Design review of a nanobody against a YbgC/FadM family acyl-CoA thioesterase

The starting design is a 116-residue nanobody modelled against a helical surface of a YbgC/FadM family acyl-CoA thioesterase from Pseudomonadota. Every structure and outcome here is a computed prediction, with no binding measured.

Target sequence: MAHTTHIKVRGYHLDLYSHVNNARYLEFLEEARWSFFEDKSDLPRFMKSGLALIVVNINIDYRHAATIGDELAIETSVKSLGNRSAVMHQRVVLQGSGKLVAEADVTFVAFDSRQGKAVAIDGELLALLQGLQEDKASMA

Starting design: QLQLVESGGGLVQAGGSLRLSCTASGSVYHMGWFRQGPGKEREFVALIRWITGRTYYADSVKGRFTISRDNAKNTLYLQMNSLKSEDTAVYYCAAMHPGSDLGTVWGKGTRVTVSS

Predicted starting complex, target first:
Amino acid sequence: MAHTTHIKVRGYHLDLYSHVNNARYLEFLEEARWSFFEDKSDLPRFMKSGLALIVVNINIDYRHAATIGDELAIETSVKSLGNRSAVMHQRVVLQGSGKLVAEADVTFVAFDSRQGKAVAIDGELLALLQGLQEDKASMA
Amino acid sequence: QLQLVESGGGLVQAGGSLRLSCTASGSVYHMGWFRQGPGKEREFVALIRWITGRTYYADSVKGRFTISRDNAKNTLYLQMNSLKSEDTAVYYCAAMHPGSDLGTVWGKGTRVTVSS
């Protein structure tokens, strides 16, 4: 299943060519990932646990420029789950047309900030991420 | 390294009000308040998503407490109204920091005592 977040393109998102700056897409993807955790998790319990999900890699493709007034839908799903890491897949599409603007694979490591080390993805976090795992038929 | 400095705690009569402040030394994604009453575990009070202003409240404080932010001062506020004796606690500012570093950062806490 995928989680969807909507972002309206504003003038301050644009570069000199009146297109969304490439770095802004990374910010949009981050907003979408946090929106998912806010909507689907017990965020206060996550905060209290000392657990962090640390981005260690982003592989992004830019397919179509977005410009002022465009509404973007950002679809977030889990592509794969490892023992201490996960890969989220994120697609940025134009709301009306469904045109693919960008897509990315974002790799996280689960980290316990109090112990200073990577930890297993288990319990509530594992269940949360499994709930977003991609339908393989959708990805084909 | 992110630092959080709380202020505004004190003694107040039941039914009264206090406003807590917390200033962050750097960028944050979420900031919020937790509290620890005598003999209790630390519990959630309120949270704000910094960029959007989206707020979340524990059921026990809804309608009485308001969380807000001042982006220019990088400061979080908790307006506590209609205070009750059960609100007596040390209130901790908490934040989630952007980037590669790490889970929740905690402030040192500020004590709130509500007398009957």

Numbering is sequential along each chain and follows no antibody scheme. Binder Tyr29, His30, Arg49 and Arg54 meet an acidic stretch of the target: Glu30, Glu31, Glu38 and Asp39. Binder Phe34, Phe44, Leu47 and Met96 cover a hydrophobic patch formed by target Trp34, Leu43, Pro44, Phe46 and Met47. Each variant is built on and compared with the reference, the best design so far.

Variant 1 puts valine in place of His30, which touches target Trp34 and Leu43 and hydrogen-bonds to Glu38, and tyrosine in place of Thr104, which rests on target Met47 and hydrogen-bonds to its backbone. The complex is predicted to form far less readily, so both edits are dropped. No reliable pose emerges, and their effects cannot be separated.

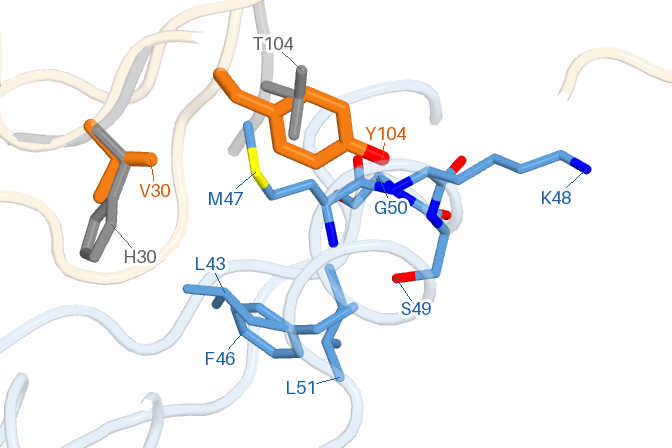
Valine in place of His30 and tyrosine in place of Thr104, overlaid on the earlier pose, with old side chains gray, new ones orange and target residues, including Leu43 and Met47, blue. Throughout, dashed lines are the polar contacts of just the one model drawn; a bond that most other predictions lack is treated as absent in the text.

Variant 2 puts phenylalanine in place of both His30, on target Trp34, Glu38 and Leu43, and Leu102, which grazes target Ala52 and Ile54. The pair seems to help predicted binding and is carried forward. Phe30 keeps the same neighbours without the hydrogen bond, Phe102 reaches target Trp34 and Leu53, and binder Arg54 loses its salt bridge. Added hydrophobic burial probably outweighs the polar losses.

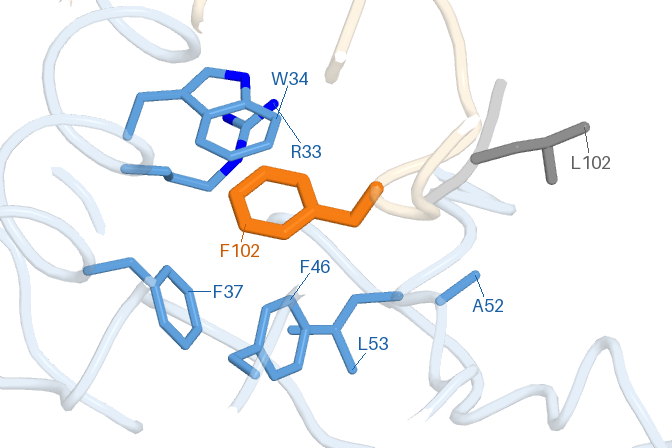
Phenylalanine in place of Leu102 near target Trp34, Phe37 and Leu53, with the old binder overlaid on the new pose.

Variant 3 puts phenylalanine in place of Thr104, which contacts the side chain and backbone of target Met47. Severe impairment of binding is predicted, and threonine stays. The binder cannot be placed with confidence, perhaps because this position has no room for a ring.

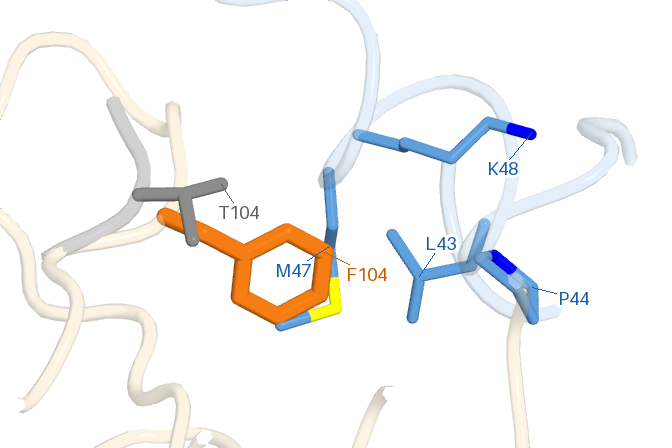
Phenylalanine in place of Thr104, overlaid on the earlier pose near target Met47 and Lys48.

Variant 4 puts leucine in place of Arg54, now only skimming target Glu38 and Asp39. The reference remains the better predicted binder. Leucine hardly reaches Glu38, although binder Phe102 gains contact with target Phe111. Arginine may attract the acidic stretch even without a steady salt bridge.

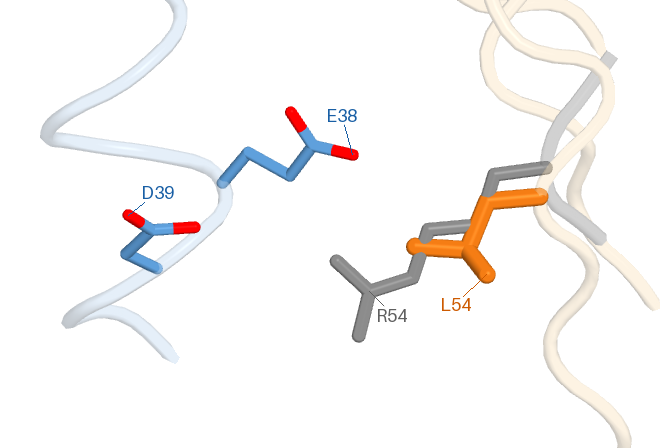
Leucine in place of Arg54, with target Glu38 and Asp39.

Variant 5 puts tyrosine in place of Leu47, which lies against target Leu43 and Met47. The edit is expected to weaken binding and is discarded. Tyrosine hydrogen-bonds to target Glu38 and exchanges Met47 for Pro44, while binder Met96 loses target Phe46. A new salt bridge from binder Glu41 to target Lys48 apparently cannot repay the disturbed packing.

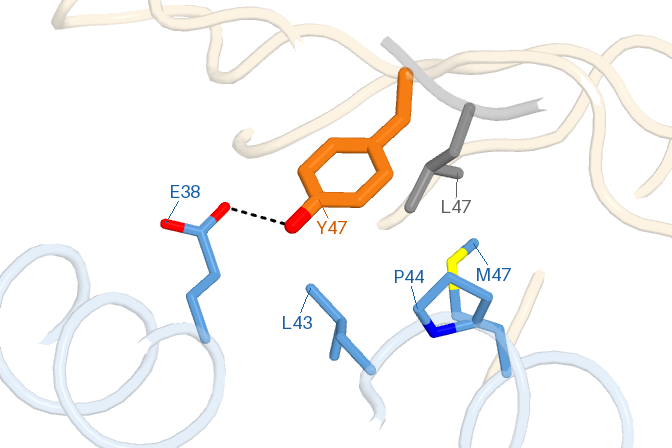
Tyrosine in place of Leu47, with target Glu38, Leu43, Pro44 and Met47.

Variant 6 puts arginine in place of Tyr29, which leans on target Glu30 and Trp34. The complex is predicted to form more readily, and this becomes the reference. Arginine retains Trp34 and forms a salt bridge with Glu30, suggesting that a long, positive side chain suits an aromatic ring flanked by acids.

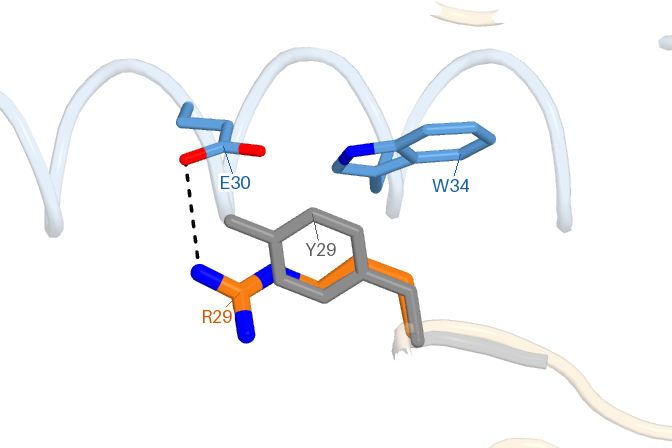
Arginine in place of Tyr29, with target Glu30 and Trp34.

Variant 7 puts lysine in place of Phe30, which sits among target Trp34, Glu38 and Leu43. This seems to hurt predicted binding badly, so phenylalanine stays. No dependable pose results. Despite the nearby acid, the site probably needs a broad nonpolar surface.

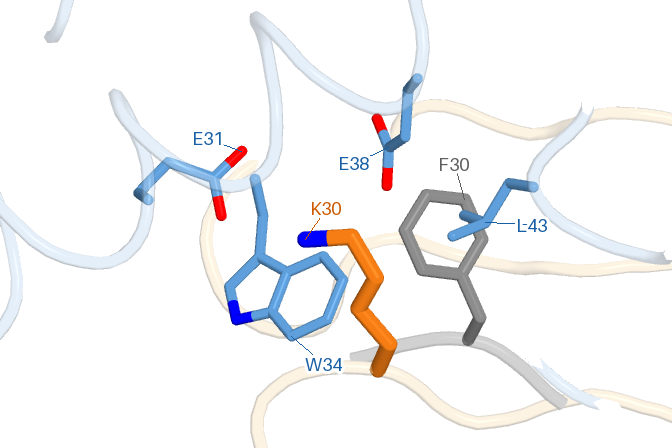
Lysine in place of Phe30, with target Glu31, Trp34, Glu38 and Leu43.

Variant 8 puts methionine in place of Phe102, now against target Arg33, Trp34, Phe37 and Leu53, and valine in place of Thr104, on target Met47. Modelled binding is impaired, and neither edit is kept. Methionine loses Arg33 but makes a backbone hydrogen bond with Leu53, while valine retains Met47. Losing either the ring or the hydroxyl could be responsible.

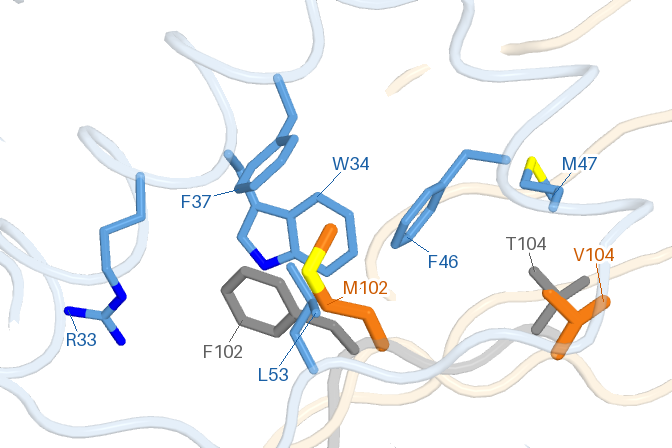
Methionine in place of Phe102 and valine in place of Thr104, with target Trp34, Phe37, Met47 and Leu53.

Variant 9 puts proline in place of His97 and serine in place of Pro98, which only brush target Trp34 and Glu30, respectively. The reference is outperformed in predicted binding, and both edits are adopted. Neither new residue makes appreciable contact, but binder Arg29 switches its salt bridging from target Glu30 to Glu31 and Glu38, and binder Met96 gains target Phe37. Some other contacts lapse. Moving the proline may reshape the loop, though the contacts do not establish this.

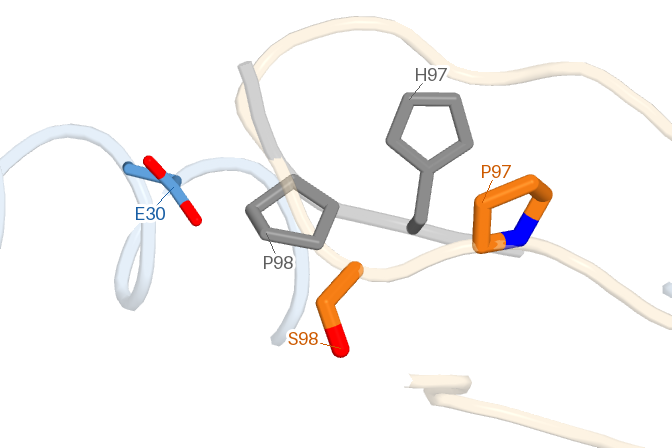
Proline in place of His97 and serine in place of Pro98, with target Glu30.

Variant 10 puts leucine in place of Phe102, which nestles among target Arg33, Trp34, Phe37, Phe46 and Leu53 and shares a backbone hydrogen bond with Leu53. Binding is expected to be much weaker, and phenylalanine stays. Leucine merely grazes target Ala52, and binder Gly99 and Ser100 lose their hydrogen bonds to the target. The ring likely anchors the whole loop.

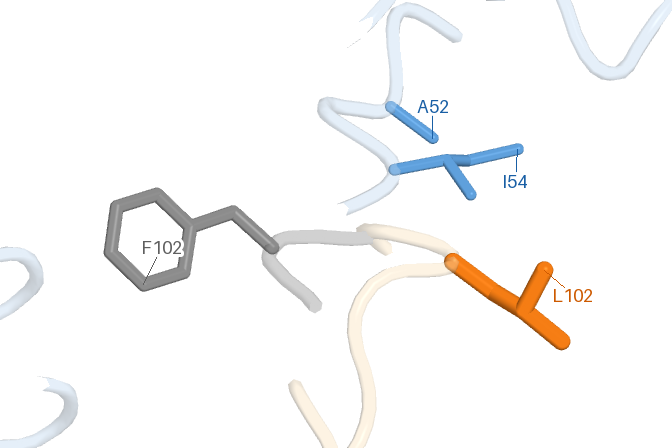
Leucine in place of Phe102 near target Ala52 and Ile54, with the old binder overlaid on the new pose.

Variant 11 puts tyrosine in place of Met96, which contacts target Trp34, Phe37, Phe46 and Met47, and alanine in place of Ser100, which hydrogen-bonds to target Glu30 and touches Val55. The complex is predicted to form less readily, so the reference stands. Tyrosine gains target Leu43 and a hydrogen bond to the Met47 backbone but loses both phenylalanines, while alanine gives up the Glu30 bond. Either loss could matter.

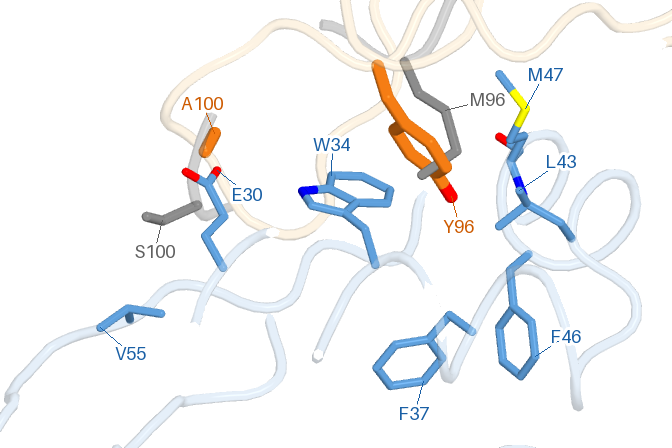
Tyrosine in place of Met96 and alanine in place of Ser100, with target Glu30, Trp34, Phe46 and Met47.

Variant 12 puts tyrosine in place of Arg29, which pairs with target Glu31 and Glu38 and lies on Trp34. This seems to hurt modelled binding and is not kept. Tyrosine touches target Glu30, Glu31 and Trp34, but the salt bridges disappear, as do the hydrogen bonds from binder Gly99 and Ser100. Packing alone appears a poor substitute for charge.

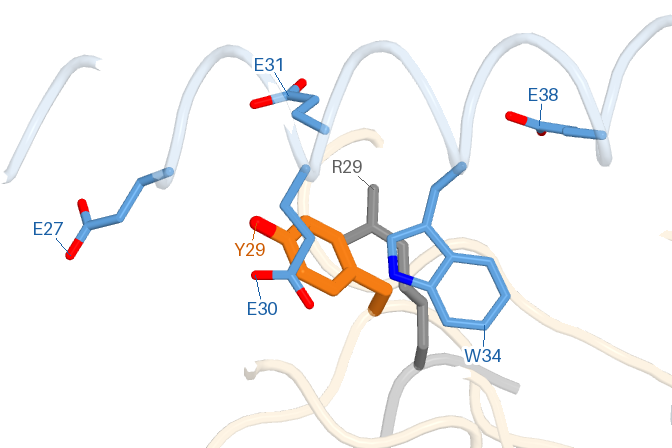
Tyrosine in place of Arg29, with target Glu30, Glu31, Trp34 and Glu38.

Variant 13 puts tyrosine in place of Ser100, which meets target Glu30 and Val55, and isoleucine in place of Thr104, on target Met47. A large impairment of binding is computed, and both edits are dropped. Tyrosine makes only glancing contacts, isoleucine retains Met47, and binder Arg29 trades target Glu31 and Glu38 for Glu30. Extra bulk at either position may displace the loop.

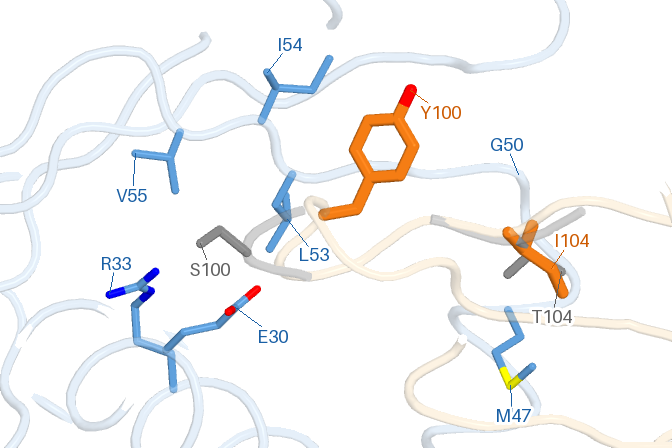
Tyrosine in place of Ser100 and isoleucine in place of Thr104, with target Glu30, Met47 and Val55.

Variant 14 puts asparagine in place of Arg49, which forms a salt bridge with target Glu38. The variant outperforms the reference in predicted binding and replaces it. Asn49 and binder Tyr56 both touch and hydrogen-bond to Glu38, while binder Arg29 loses its bridge to that acid. The shorter side chain may allow a closer polar fit.

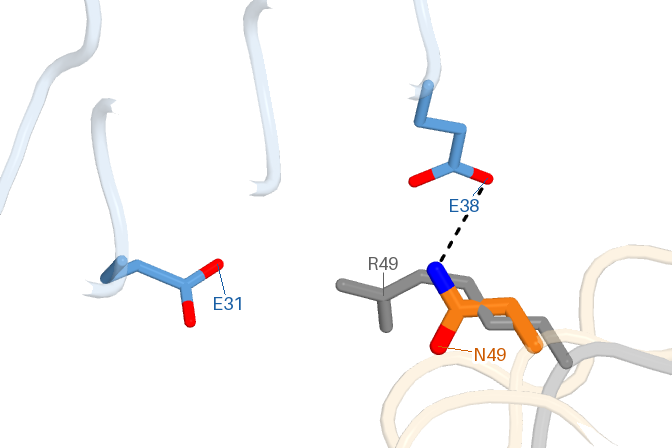
Asparagine in place of Arg49, with target Glu31 and Glu38.

Variant 15 puts isoleucine in place of Phe102, among target Arg33, Trp34, Phe37, Phe46 and Leu53, and leucine in place of Thr104, on target Met47. The pair is expected to weaken binding greatly and is discarded. Leucine retains Met47, but isoleucine only skims target Ala52. The resemblance to variant 10 points to the missing ring, though Leu104 may contribute.

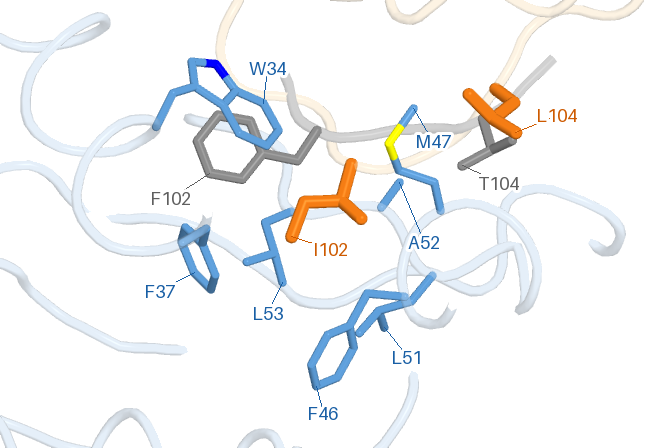
Isoleucine in place of Phe102 and leucine in place of Thr104, with target Trp34, Met47, Ala52 and Leu53.

Variant 16 puts histidine in place of Phe30, which rests on target Trp34, Glu38 and Leu43. The complex is predicted to form far less readily, so phenylalanine stays. Histidine keeps those neighbours and adds a hydrogen bond to Glu38, and binder Arg54 gains salt bridges, yet binder Gly99 and Asp101 lose hydrogen bonds to the target. The less polar ring probably seats the binder better.

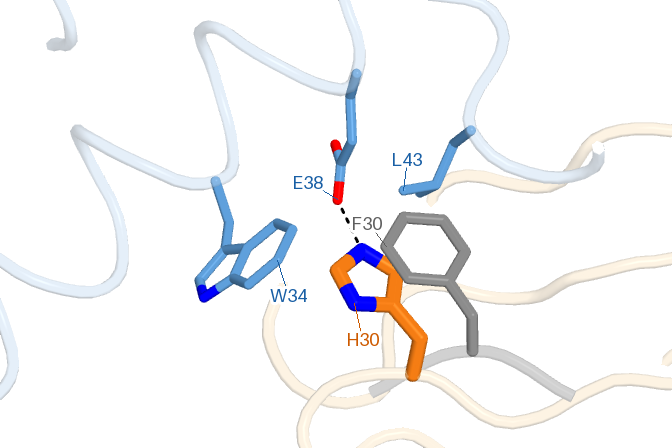
Histidine in place of Phe30, with target Trp34, Glu38 and Leu43.

Variant 17 puts tyrosine in place of Arg29, which now bridges target Glu30 and Glu31 while touching Trp34. This seems to hurt predicted binding, and arginine stays. Tyrosine contacts all three without salt bridges, and binder Gly99 and Asp101 lose their hydrogen bonds, again suggesting that charge matters here.

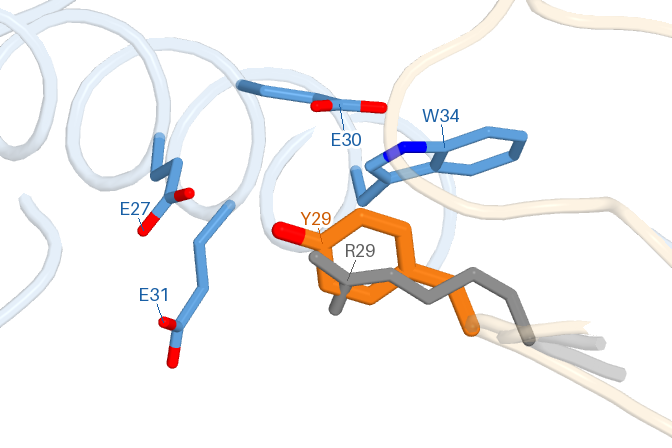
Tyrosine in place of Arg29, with target Glu27, Glu30, Glu31 and Trp34.

The best design is variant 14, which carries Arg29, Phe30, Asn49, Pro97, Ser98 and Phe102. Its interface is modelled with confidence, and it is predicted to bind far better than the start.

Final design: QLQLVESGGGLVQAGGSLRLSCTASGSVRFMGWFRQGPGKEREFVALINWITGRTYYADSVKGRFTISRDNAKNTLYLQMNSLKSEDTAVYYCAAMPSGSDFGTVWGKGTRVTVSS

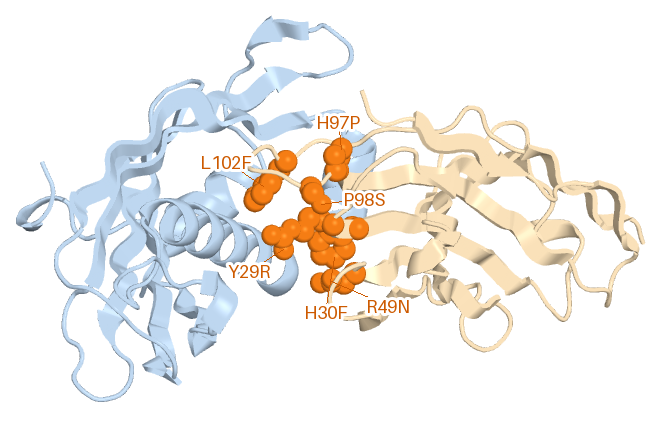
The final complex, with the target pale blue, the binder pale orange and side chains that differ from the start as orange spheres.

The predictions favor a binder that surrounds target Trp34 with hydrophobic side chains. Phenylalanine at binder positions 30 and 102 has the strongest support, with the latter also reaching the target strand at Leu53. Leu47 and Met96 on the binder cover the adjoining patch. Toward the target's acids, the predictions favor arginine at binder positions 29 and 54 but neutral asparagine at 49. In the binder loop, they favor Pro97 with Ser98 and small hydroxyl-bearing residues at 100 and 104, although positions 96, 97, 98 and 100 are tested only in paired edits. They disfavor histidine or lysine at 30, aliphatic replacements at 102, tyrosine at 29 or 47, and a bulky ring at 104.